How does a binder grip a surface that mixes charge with exposed hydrocarbon? The target here, an HMA domain-containing protein (possibly just one domain of it), presents a helix where glutamates lie beside threonine, isoleucine and alanine, followed by a histidine-bearing loop and a strand. A nanobody must cover the nonpolar groups without stranding the polar ones away from water or a partner.

Target sequence: MSLLSDNIIPGEHGKVFGTNADHETELKQIKNALLKLDGVTEVQINNTIFPKEFTVFTNKMISVEDIETTVIATGFHAIPKALI

Starting nanobody: DVQLVESGGGLVQPGGSLRLSCAASGFTSSIKWMSWFRQAPGKEREFIGAIRWSSGRTYYAVSEKGRFTISRDNSKNTLYLQMNSLRPEDTAVYYCAAIVLSEVGGPVPSNTYWGQGTLVTVSS

All structures and outcomes here are computed predictions, plausible but unconfirmed by measurement. Numbering is sequential along each chain and follows no antibody scheme. Residues belong to the binder unless identified as the target's. The starting design is the first running best.

Q: Y59 in CDR2 hydrogen-bonds to target E65 and rests against target T69, while S110 in CDR3 grazes target H77. What follows from Y59T with S110N?

A: The mutant ranks far worse, and the starting design stays. No reliable binding pose emerges. Threonine probably cannot match tyrosine's reach to the helix, but either substitution could be responsible.

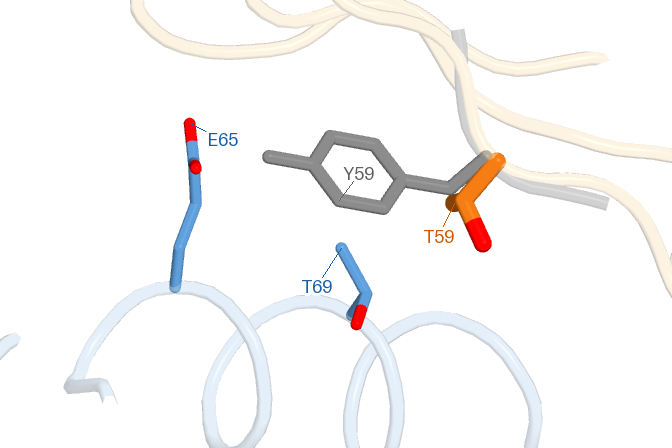
Y59T beside target E65 and T69, with the old side chain gray, the new one orange and target residues blue. Dashes in these pictures mark polar contacts in a single prediction; the text counts only contacts that most of the models share.

Q: Neither S102 nor P109 in CDR3 has a steady contact with the target. How do S102T and P109R fare together?

A: Predicted affinity rises, and both substitutions enter the running best. R109 lies against target F50 and P51, S110 settles onto target H77, and T102 remains unengaged. Arginine's length and flat guanidinium group may suit those target rings, though this pair alone cannot assign the credit.

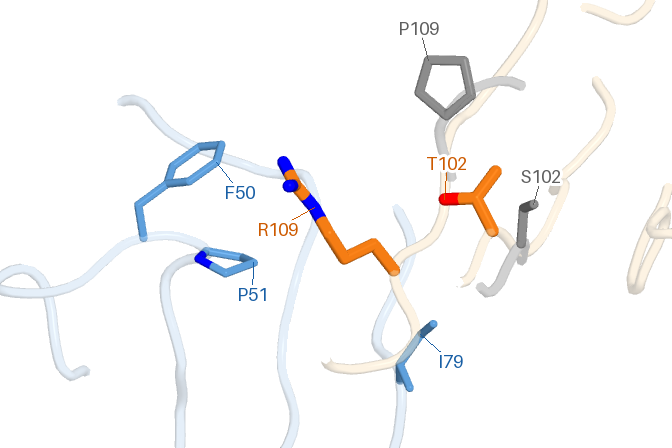
P109R and S102T with target F50, P51 and I79, the old binder overlaid on the new pose.

Q: W33 in CDR1 covers target E65, E68, T69 and I72, and hydrogen-bonds to that E68. What does W33F do?

A: It ranks worse, so tryptophan stays. F33 meets target E68, I72 and H77, giving up target E65, T69 and the hydrogen bond. A new salt bridge from R52 to target E68 does not make up the difference. The indole's breadth and NH donor probably both help.

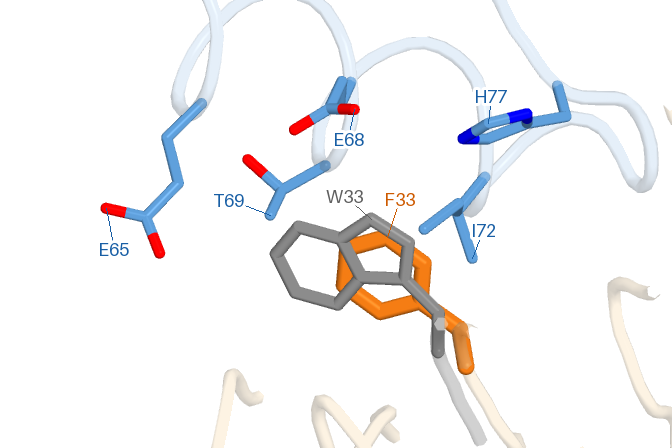
W33F among target E65, E68, T69, I72 and H77.

Q: In CDR3, V108 brushes target I79 and R109 lies against target F50 and P51. What happens with V108E and R109E?

A: Predicted affinity falls sharply, and the pair is dropped. E108 only skims target P51, E109 has no stable partner, and W33 loses its hydrogen bond to target E68. Adjacent negative charges may suit this nonpolar patch poorly, although their effects cannot be separated.

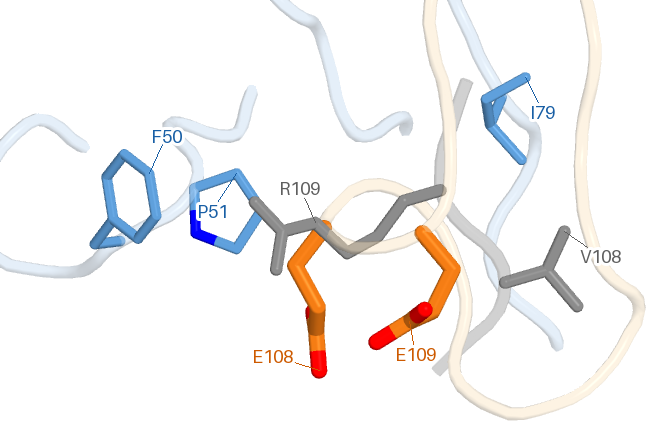
R109E and V108E near target F50, P51 and I79.

Q: How does R109Y compare, putting an aromatic ring where arginine meets target F50 and P51?

A: The calculation disfavors it, and R109 is retained. Tyrosine makes only glancing contact with target P51 and I79. Its stiffer side chain may be unable to follow arginine's path.

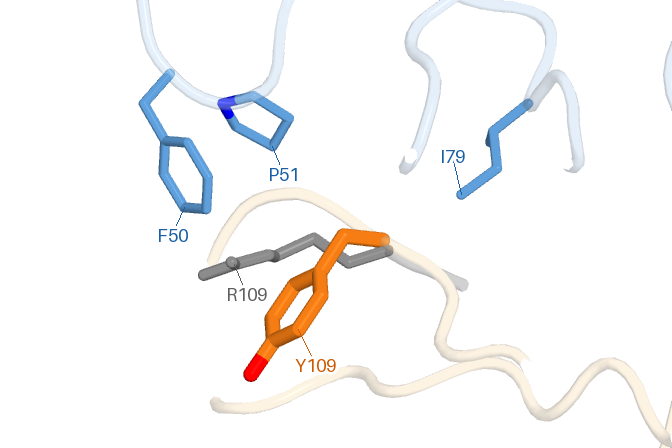
R109Y beside target F50, P51 and I79.

Q: What about R109A, which puts a methyl group in place of the same arginine?

A: This mutant ranks far worse and is set aside. A109 makes no lasting target contact. Together with the tyrosine result, this shows that arginine itself matters in this design, probably through its reach.

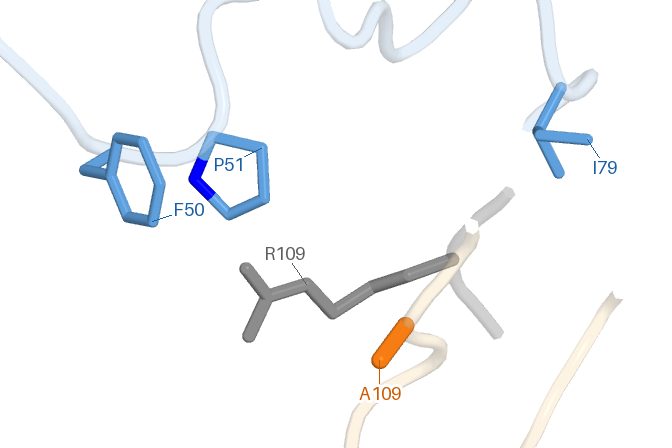
R109A with target F50, P51 and I79.

Q: S110 now hydrogen-bonds to target H77 and nestles against target H77 and I79. What is the effect of S110D?

A: Predicted affinity falls steeply, so serine stays. The pose shifts, D110 finds no steady partner, and R109 leaves target P51. Stripping water from a carboxylate probably costs too much where a neutral hydroxyl fits.

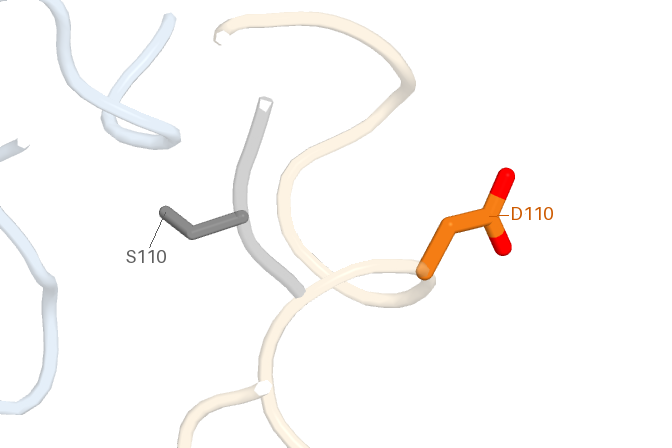
S110D, with the old binder overlaid on the new pose and no target residue near enough to draw.

Q: V108 lightly touches target I79, and S110 engages target H77 and I79. How does V108W with S110F rank?

A: Far worse, and neither is kept. The model cannot place the binder with confidence. The large rings may crowd the loop, and phenylalanine lacks serine's hydroxyl, but neither substitution is tested alone.

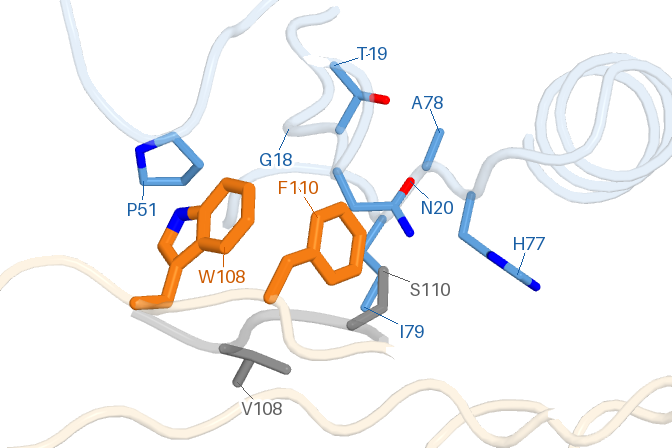
S110F and V108W near target N20, P51, H77 and I79.

Q: In CDR3, I99 sits against target I72 and H77, while L101 grazes target H77 and I79. What do I99K and L101F bring?

A: They are strongly disfavored by the calculation and discarded. No dependable pose results. Burying lysine's charge against an isoleucine is a plausible cause, though the added bulk at 101 could contribute.

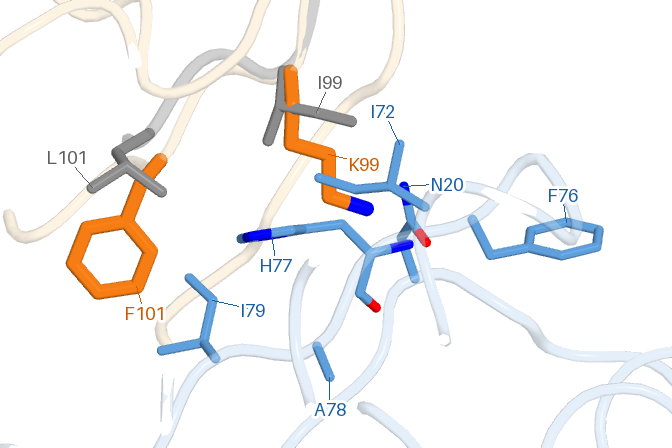
I99K and L101F overlaid on the earlier pose, near target I72, F76, H77 and I79.

Q: K32 in CDR1 forms a salt bridge with target E68. What happens with K32Y?

A: Predicted affinity rises, and K32Y joins S102T and P109R in the running best. Tyrosine hydrogen-bonds to target E68 and lies against target E68, I79 and L83. Elsewhere V108 reaches target I84, while Y59 loses its hydrogen bond to target E65 and R109 leaves target P51. The likely advantage is that tyrosine still offers the glutamate a partner while covering nonpolar surface.

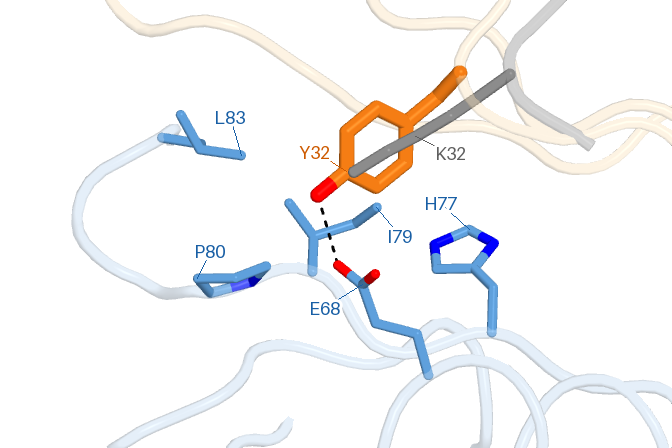
K32Y among target E68, H77, I79, P80 and L83.

Q: W33 still spans target E65, E68, T69 and I72. How does W33K fare on this acidic helix?

A: It ranks far worse and is dropped. K33 forms salt bridges with target E65 and E68, but the pose moves, separating F47 from target A73 and Y59 from target T69. Charge pairing apparently cannot replace the indole's broad cover.

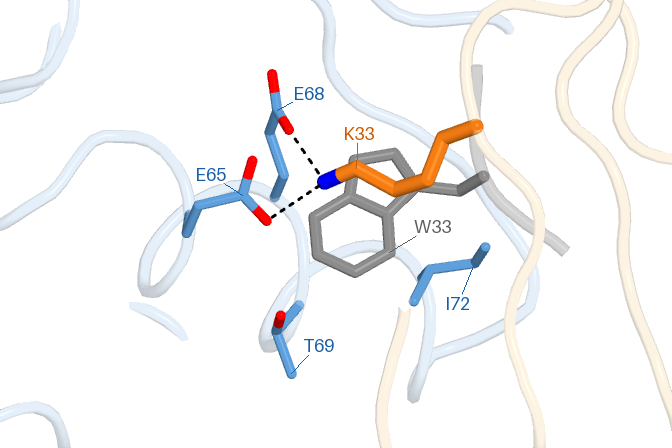
W33K facing target E65, E68, T69 and I72.

Q: With Y32 now beside it, W33 keeps its helix contacts and its hydrogen bond to target E68. What does W33F do in this setting?

A: Predicted affinity falls a long way, and W33 remains. This time no convincing pose is found. The smaller ring without a donor is again the likely problem, but the contacts do not explain the heavier penalty.

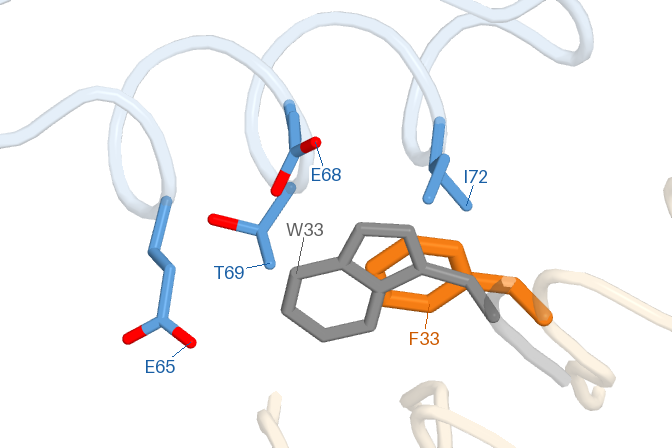
W33F beside target E65, E68, T69 and I72.

Q: Y32 hydrogen-bonds to target E68 and touches target I79 and L83. What follows from Y32G?

A: The mutant ranks worse, so tyrosine is kept. G32 has no steady contact, L101 parts from target I79, and V108 from target I84. The ring may support neighboring CDR3 contacts as well as making its own.

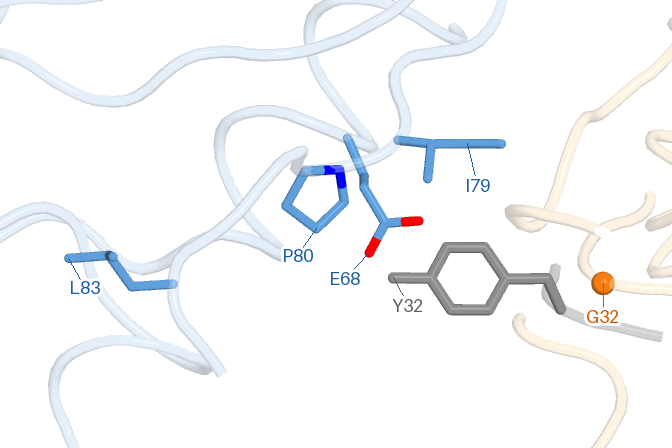
Y32G with target E68, I79, P80 and L83.

Q: T102 has no stable target partner, and V108 rests on target I84. How do T102S and V108E compare with the running best?

A: The calculation disfavors the pair, and neither carries forward. S102 is also unengaged, E108 merely brushes target G18, P51 and I79, and Y32 loses target L83. Trading a hydrophobic contact for a charge is a likely cost, though an effect of the reversion at 102 cannot be excluded.

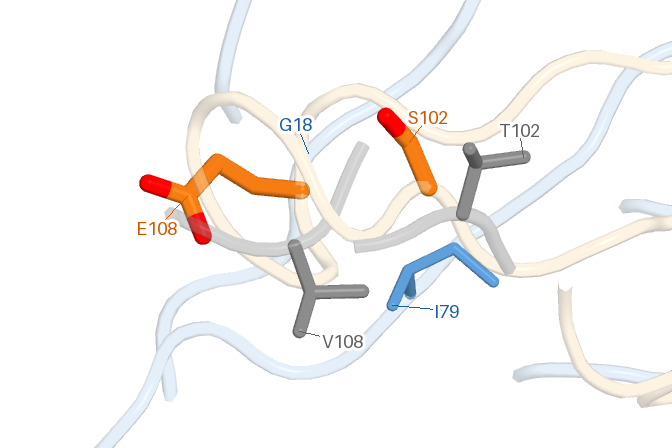
V108E and T102S near target G18 and I79, the old binder overlaid on the new pose.

Q: What if V108Y alone replaces the valine that meets target I84?

A: Predicted affinity falls, and valine stays. Y108 lies against target G18, P51 and I79 instead, while S110 loses its close fit against target H77 and F37 leaves target G75. The larger residue seems to gain its contacts at the expense of others.

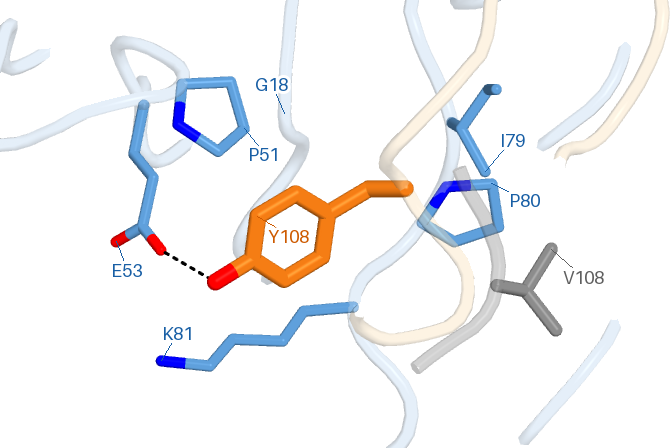
V108Y near target G18, P51 and I79, the old binder overlaid on the new pose.

Q: W33 both covers the target helix and donates a hydrogen bond to target E68. How does W33Q, with its amide donor, rank?

A: It ranks far worse and is not adopted. The binder has no well-defined placement. Alongside phenylalanine and lysine, glutamine suggests that this position needs a broad ring and a donor together.

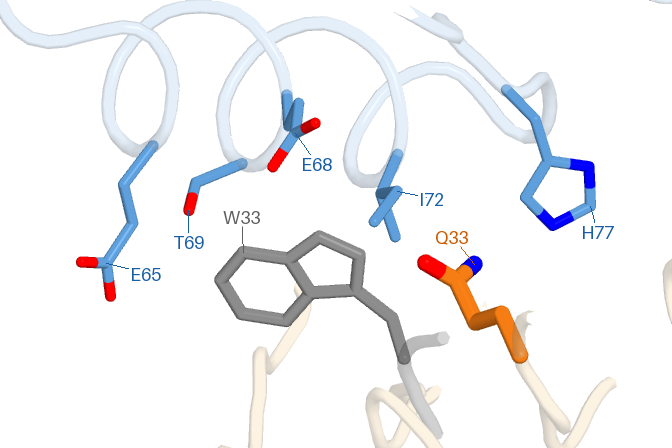
W33Q among target E65, E68, T69, I72 and H77.

Q: R52 in CDR2 now makes only marginal contact with target E65. What is the effect of R52F?

A: Predicted affinity falls greatly, so arginine is retained. The pose becomes uncertain. So faint a contact does not explain the loss, though positive charge near the target's glutamates may help at a distance.

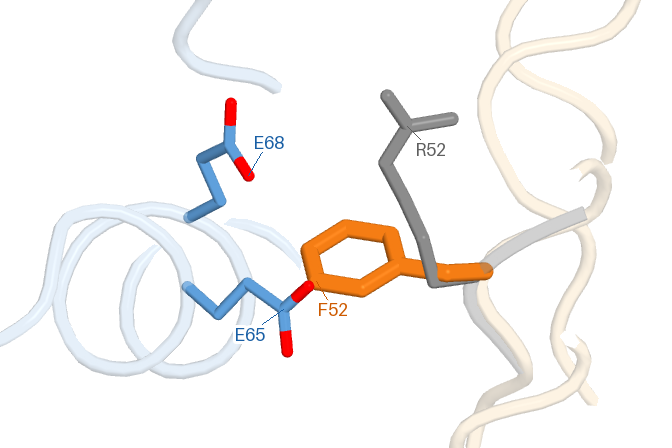
R52F overlaid on the earlier pose, near target E65 and E68.

Q: S35 in CDR1 just reaches target I72. What does S35E do?

A: The calculation strongly disfavors it, and serine stays. No trustworthy complex emerges. A longer, charged side chain probably finds neither room nor a partner beside that isoleucine.

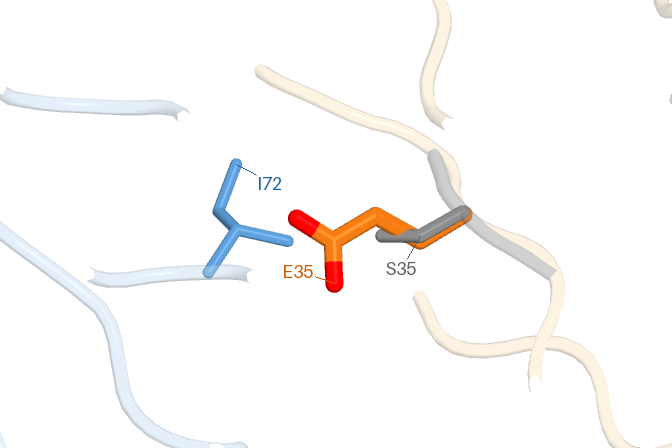
S35E overlaid on the earlier pose, beside target I72.

The best design overall carries K32Y, S102T and P109R. It ranks far better than the start, and its interface is predicted with confidence.

Final sequence: DVQLVESGGGLVQPGGSLRLSCAASGFTSSIYWMSWFRQAPGKEREFIGAIRWSSGRTYYAVSEKGRFTISRDNSKNTLYLQMNSLRPEDTAVYYCAAIVLTEVGGPVRSNTYWGQGTLVTVSS

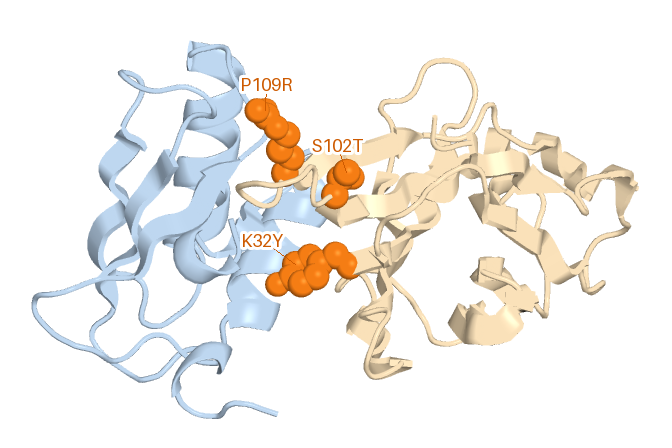
The final complex, with the target pale blue, the binder pale orange and side chains that differ from the start as orange spheres.

The predictions favor a binder that meets this target's helix with aromatic residues able to donate hydrogen bonds. W33 covers the helix, Y32 extends to target I79 and L83, and both bond to target E68. CDR2 is best left with R57 paired to target E65, R52 nearby and Y59 over target T69. Framework residues F37, F47 and W114 together cover target I72, A73 and G75.

In CDR3, the favored design has aliphatic I99, L101 and V108 against target I72, I79 and I84 respectively, and small, neutral S110 and T112 hydrogen-bonding to target H77. Arginine is preferred among the residues tried at 109, although its contacts do not persist in the final model, and T102 has no demonstrated role of its own. The predictions argue against replacing W33 or R52, placing acids at 35 or 110 (and probably 108 or 109), and putting bulky rings at 108 to 110.